The surface this nanobody covered was a stretch of β-strands and their flanking loops on an Immunity 53 family protein from Terriglobia. It offered a hydrophobic patch, along with arginines and acidic residues that a binder had to accommodate.

Target sequence: MPPIEFLQSWYLAQCDGEWEHALGVTIETLDNPGWMVTIDLAGTPLEDHPMPPVRRELSPNDWLVCGVDHNRFRGQGDGQKLGEIIDIFQKWAAAKPGSRRSPR

Starting nanobody: QVQLVESGGGLVQAGGSLRLSCAASRRIPGLYAMAWFRQAPGKEREFVAKIKWDDGSTTYGDSVKGRFTISRDNAEYLVYLQMDSLKPEDTAVYYCAALVFSFTDNRPRDYAYWGQGTQVTVSS

Predicted structure:
């Protein structure tokens, strides 16, 4: 599945009338330059699921950092890394069996 | 979009002091640390100081240890850099930056948000 289509489907799967009003997905540009993707994981099947950090720093124009901290996925990368950041999220999310939100 | 705004730069004589301030335009979710970097003409951005947001612990670059002090106001998302015993070599644009990953180092690329910078000029 293309990364953008996966992110759209994953986002919709989290929408339950409550999660999307307080939490969500942010994609923004960085002035270094580059991309940052932030995905809130609280109340999703990925809550408290660990992710091995991904760091690749080949050159000033070829770099990427992704990780999970405090129930938030964050990926940063150079201007050509947006798709790969989302692909890293997709692959990590696919390794976790889906369940909805934690009990109250 | 988060914006960081530096203030307090200016012209000062060698041996003098300045205090820089940095304010975030809004709350930064997951903020791990705030830092100062500087860039002199023709040089790369250099790490100056970092303060972790949870416990206030600090880290300094070797060239500024003992002369510069970073501090914070948690409630206001403000960070300060007290610069004492200034030298002409401290002349640079000073940048405020925000770190949102707990596993990253003091490299400029690891920082998600940046200010536009404030000029500090130390005359002899």
């Amino acid at each position: 599945m293309p990364p953008i289509e996966f992110l759209q489907s994953w986002y919709l799967a989290q929408c339950d009338g409550e999660w999307e009003h307080a939490l969500g997905v942010t994609i923004e540009t960085l002035d270094n330059p580059g991309w940052m993707v932030t995905i809130d994981l609280a109340g999703t099947p990925l809550e408290d699921h660990p992710m091995p950090p991904v760091r690749r720093e080949l050159s000033p124009n070829d770099w990427l950092v992704c990780g999970v901290d405090h129930n938030r996925f964050r990926g940063q990368g150079d201007g050509q890394k947006l798709g790969e950041i989302i692909d890293i999220f997709q692959k990590w999310a696919a390794a976790k069996p889906g369940s909805r939100r934690s009990p109250r | 979009q988060v914006q960081l705004v530096e203030s307090g730069g200016g012209l000062v004589q060698a041996g003098g002091s300045l205090r820089l301030s940095c304010a975030a335009s809004r709350r930064i979710p997951g903020l791990y640390a705030m830092a100062w970097f500087r860039q002199a003409p023709g040089k790369e951005r250099e790490f100056v100081a970092k303060i972790k947001w949870d416990d206030g612990s600090t880290t300094y670059g070797d060239s500024v240890k003992g002369r510069f002090t970073i501090s914070r106001d948690n409630a206001e998302y403000l960070v300060y850099l007290q610069m004492d015993s200034l030298k002409p070599e401290d002349t640079a644009v000073y940048y405020c930056a925000a770190l949102v990953f707990s596993f990253t180092d003091n490299r400029p690329r690891d920082y998600a948000y940046w200010g536009q910078g404030t000029q500090v000029t130390v005359s002899s």

Nothing here was measured in a lab; the structures and binding effects are all computational predictions. Numbering runs sequentially along each chain, not by an antibody scheme.

The nanobody made most of its contacts through its CDR3 loop. Each variant was built on the current lead, and its swaps were kept only if it took that lead.

V100E replaced a binder valine that lay against the target's Arg74 and made a backbone hydrogen bond to it. For binding, the swap was predicted to be detrimental. No reliable pose emerged, but a charge may have been costly in this spot, even beside an arginine.

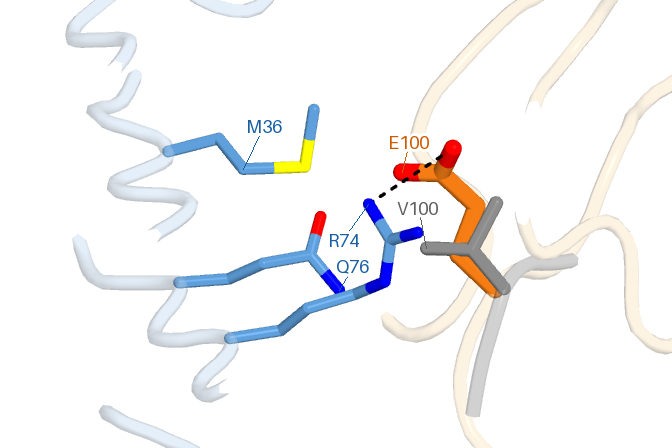
V100E, with the old side chain gray, the new one orange, and target residues Met36, Arg74 and Gln76 blue. Throughout, dashed lines are the polar contacts of just the one model drawn; the text goes by what most predictions agree on, which may be fewer bonds.

D105Q changed an aspartate that only grazed the target's Arg55. Computed scoring placed it below the current lead. The pose was uncertain, and so faint a contact did not explain the loss.

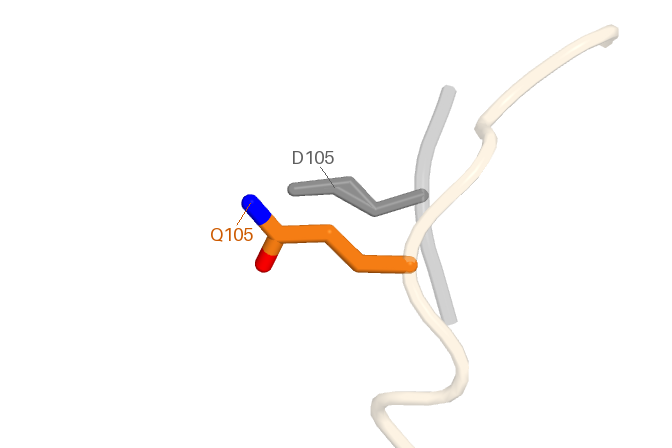
D105Q, with no target residue near enough to draw.

F101P/R107S replaced a phenylalanine resting on the target's Gly67, Arg74 and Gln76, and an arginine salt-bridged to its Glu57 but close to its Arg55. The predicted consequence was weakened binding. The complex could not be modelled confidently. Proline may have cost packing or bent the loop, though neither swap was tested alone.

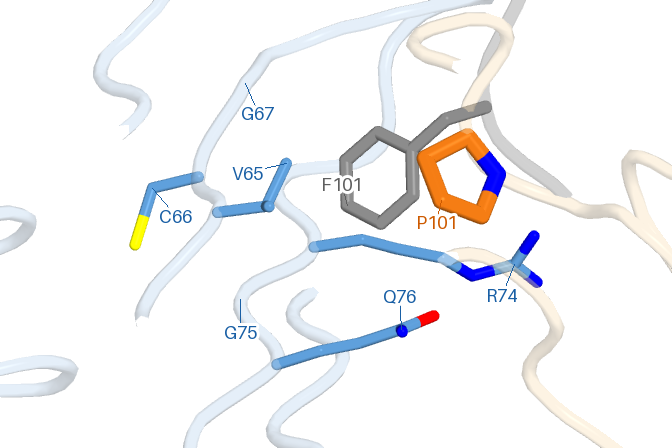
F101P laid onto the earlier pose, beside target Val65, Cys66, Gly67, Arg74 and Gln76.

F103Q swapped out a ring covering the target's Pro53, Val65 and Gly67. For predicted binding, this was detrimental. There was no dependable pose; a polar amide probably suited this nonpolar patch poorly.

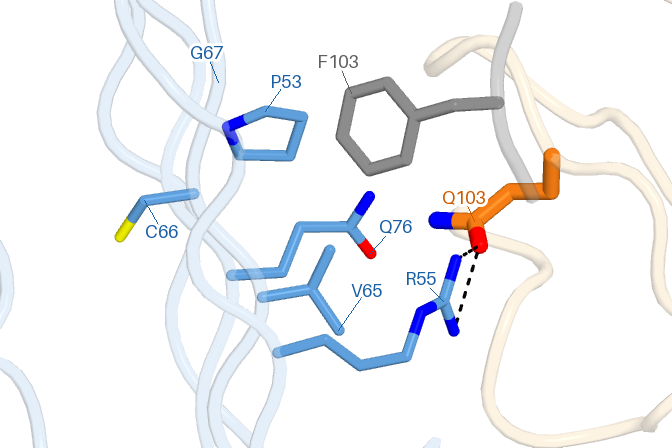
F103Q near target Pro53, Arg55, Val65 and Gly67.

D110F replaced an aspartate that formed a salt bridge with the target's Arg55 while sitting near the like charge of its Glu57. Scoring placed it far above the current lead in predicted binding, and it took over. The new ring lay against target Arg55 and Val65, and binder Arg109 gained a backbone hydrogen bond to target Asn32. Added packing and relief from repulsion apparently outweighed the salt bridge.

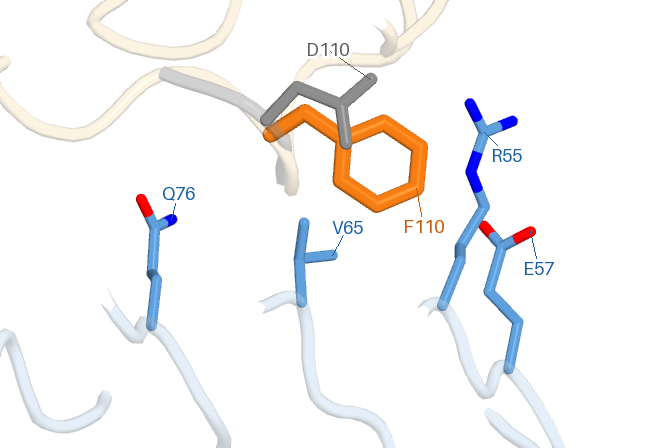
D110F among target Arg55, Glu57, Val65 and Gln76.

R109T changed an arginine that paired with the target's Glu57, leaned on its Trp63 and made backbone hydrogen bonds to its Asn32 and Gln76. The modelled consequence was weaker binding. Threonine still reached Asn32, Glu57 and Trp63, but lacked the salt bridge and the Gln76 bond, perhaps with too little in return.

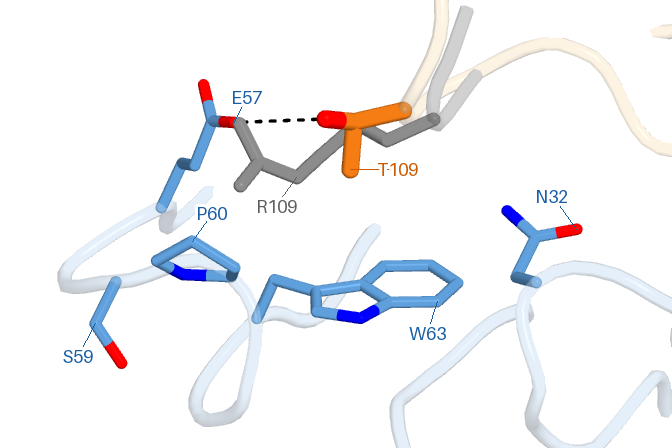
R109T beside target Asn32, Glu57 and Trp63.

G30R/F101L/Y111W altered a CDR1 glycine that skimmed the target's Arg72 and Arg74, the phenylalanine now on its Val65, Cys66, Arg74 and Gln76, and a tyrosine brushing its Asn32 and Gln76. For binding, the trio was predicted to be strongly detrimental. The new arginine sat by both target arginines, leucine lost Val65 and Cys66, and binder Pro29 lost its backbone bond to target Arg74. Repulsion and the missing ring may both have outweighed the contacts gained elsewhere.

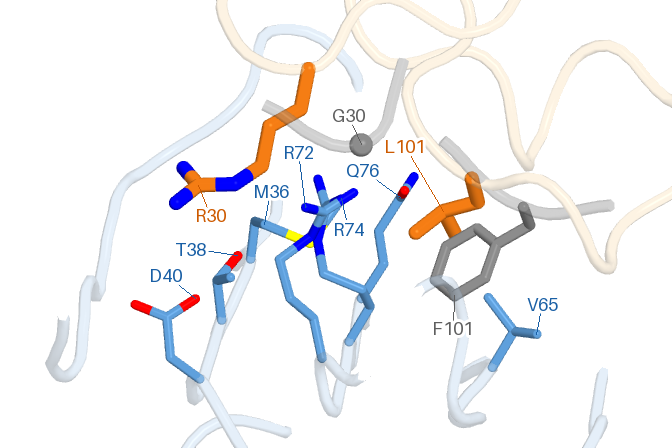
F101L and G30R with target Met36, Val65, Arg72, Arg74 and Gln76.

F110L exchanged the ring lying on the target's Arg55 and Val65 for leucine. Computed scoring put it far below the current lead. Leucine kept Val65 but not Arg55, suggesting that the site needed a broad, flat face as well as hydrophobicity.

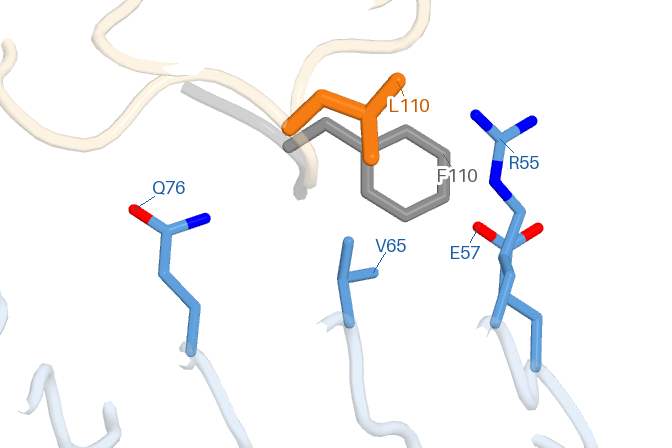
F110L beside target Arg55, Glu57, Val65 and Gln76.

F101Y added a hydroxyl to the ring seated on the target's Val65, Cys66, Arg74 and Gln76. The predicted consequence was greatly weakened binding. No trustworthy pose resulted; the site may have lacked room or a partner for the hydroxyl.

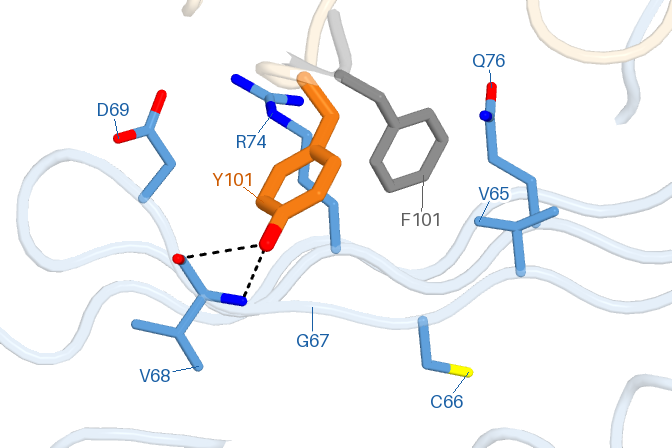
F101Y near target Val65, Cys66, Asp69, Arg74 and Gln76.

F103R replaced the phenylalanine that covered the target's Pro53, Val65 and Gly67 and made a backbone bond to its Arg55. For modelled binding, it was highly detrimental. The pose was unresolved, but as with glutamine, a polar side chain seemed a poor substitute for the ring.

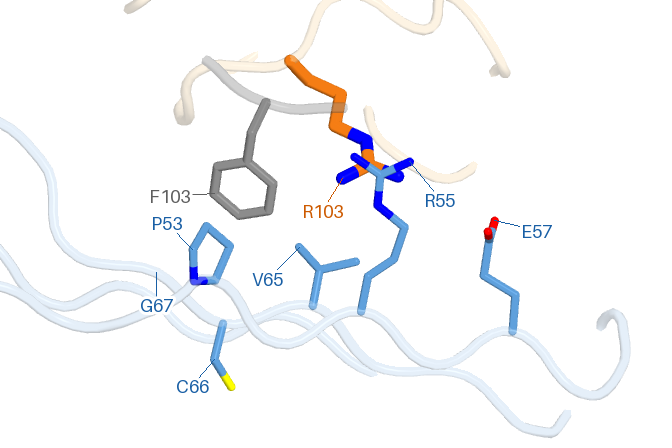
F103R laid onto the earlier pose, with target Pro53, Arg55, Val65 and Gly67.

R109N changed the arginine in contact with the target's Asn32, Glu57, Trp63 and Gln76. Computed scoring placed it above the current lead, so it was carried forward. Asparagine kept both backbone bonds and the Trp63 packing, and hydrogen-bonded to target Glu57, Trp63 and the backbone of Pro60. This network, richer than threonine's, probably repaid the lost salt bridge.

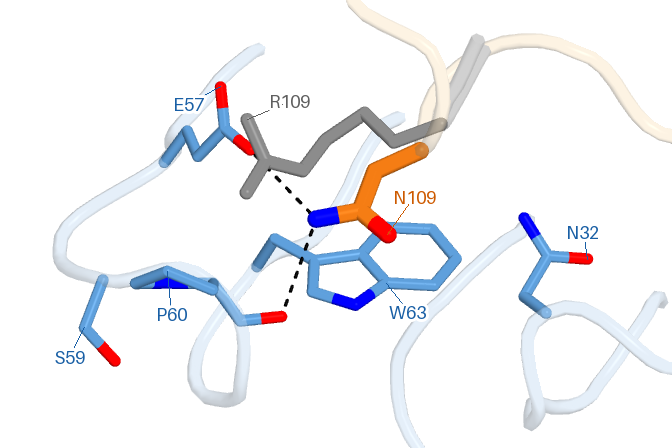
R109N among target Asn32, Glu57, Ser59, Pro60 and Trp63.

V100H/R107S/A112G replaced the valine on the target's Arg74, the arginine paired with its Glu57, and an alanine lightly touching its Leu30, Asn32, Met36 and Gln76. The predicted consequence was strengthened binding, and all three swaps stayed. Histidine lay on target Met36 and Arg74 and hydrogen-bonded to Gln76, serine bonded to Glu57, and glycine formed a backbone-to-backbone bond with Asp31. Binder Gln1 also reached that aspartate, while binder Asn109 lost part of its network. The fit may have been closer overall, but no single swap could be credited.

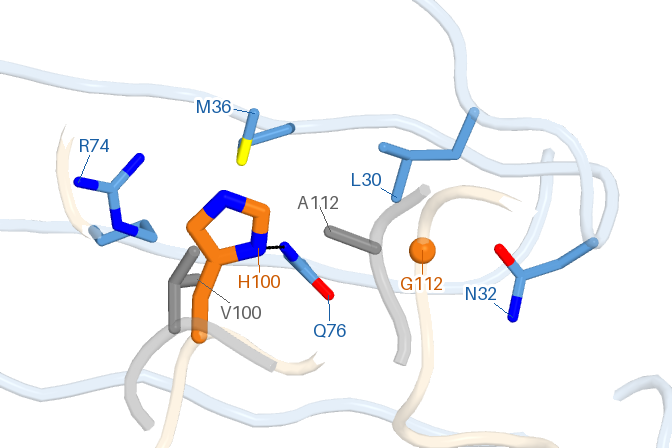
V100H and A112G with target Leu30, Asn32, Met36, Arg74 and Gln76.

N109H changed the asparagine that now bonded to the target's Asn32 and Glu57 and nestled against its Glu57 and Trp63. For binding, it was predicted to be severely detrimental. Histidine kept those bonds but packed against target Pro60 and Trp63. Binder His100 lost its bond to target Gln76, and binder Phe110 lost touch with Trp63, so the bulkier side chain may have shifted the loop.

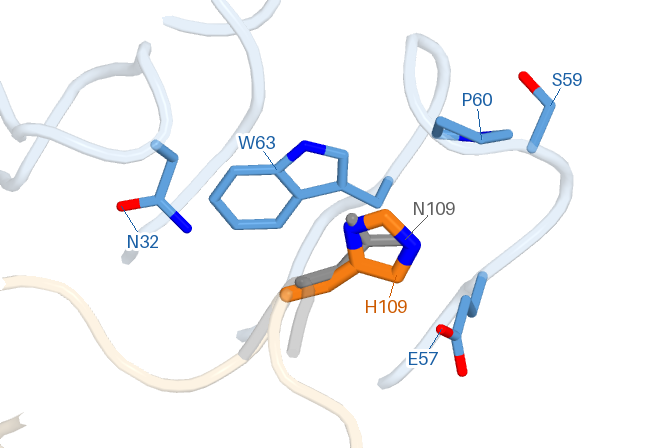
N109H beside target Asn32, Glu57, Pro60 and Trp63.

T104V/Y111F altered a threonine just within reach of the target's Arg55 and Val65, and a tyrosine with a backbone bond to its Asn32. Computed scoring ranked the pair above the current lead, and both were kept. Valine settled against Arg55, while phenylalanine preserved the Asn32 bond. Each swap removed a hydroxyl, and either better packing or easier shedding of water could have helped.

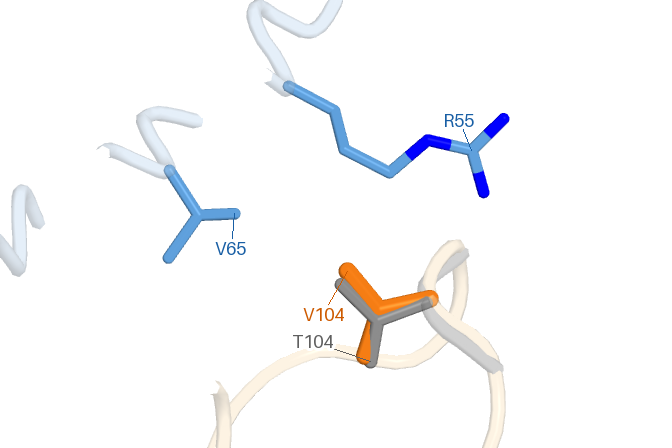
T104V next to target Arg55 and Val65.

F110R replaced the ring that by now spanned the target's Arg55, Glu57 and Val65. The expected consequence was much weaker binding. Arginine made a salt bridge with Glu57 but gave up the packing, and binder Phe103 came away from target Pro53 and Gly67. As with aspartate here, a charge pair seemed worth less than a ring.

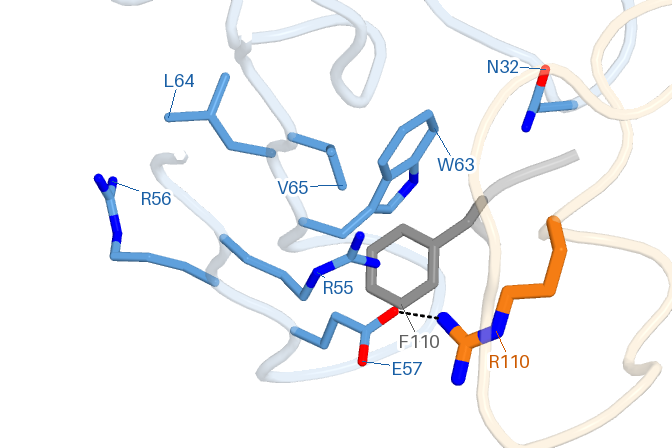
F110R near target Arg55, Glu57, Trp63 and Val65.

S107D changed the serine hydrogen-bonded to the target's Glu57. For predicted binding, it was detrimental. The bond gave way to two neighboring negative charges, the likely cause.

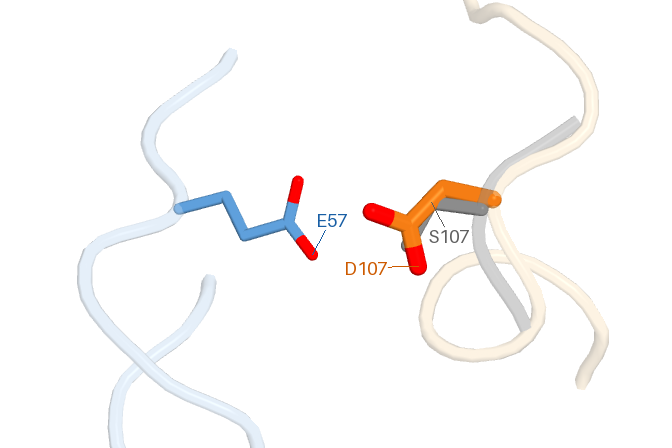
S107D beside target Glu57.

F101I/P108G replaced the ring on the target's Val65, Cys66, Arg74 and Gln76, and a proline that scarcely met its Asn32. Computed scoring placed the pair far below the current lead. Without a credible pose or separate swaps, lost packing and a floppier loop both remained plausible.

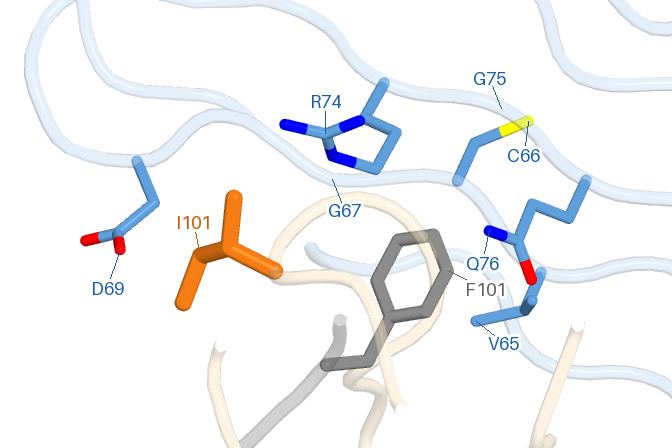
F101I laid onto the earlier pose, with target Val65, Cys66, Arg74 and Gln76.

The best design overall carried V100H/T104V/R107S/R109N/D110F/Y111F/A112G. It was predicted to bind far better than the starting nanobody, with a confidently modelled interface.

Final sequence: QVQLVESGGGLVQAGGSLRLSCAASRRIPGLYAMAWFRQAPGKEREFVAKIKWDDGSTTYGDSVKGRFTISRDNAEYLVYLQMDSLKPEDTAVYYCAALHFSFVDNSPNFFGYWGQGTQVTVSS

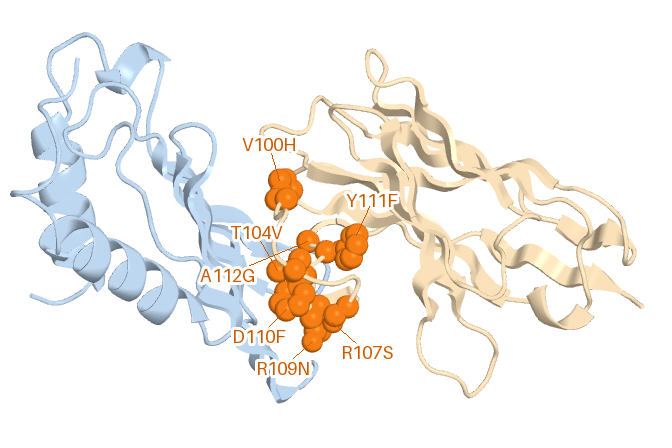
The final complex, with the target pale blue, the binder pale orange and the changed side chains as orange spheres.

Above all, the predictions favored phenylalanines at binder positions 101, 103 and 110, gathered around the target's Val65, with Phe101 also lying against target Arg74 and Phe110 against target Arg55. Around that core they preferred compact, neutral hydrogen-bonding residues, Ser107 and Asn109, facing target Glu57. Binder His100, Val104, Phe111 and Gly112 added packing or hydrogen bonds, though they were favored only in combinations. The predictions argued against replacing any core ring, even with tyrosine at 101 or leucine at 110. They also disfavored acids at 100, 107 and 110, threonine or histidine at 109, and possibly a positive charge beside the target's Arg72 and Arg74.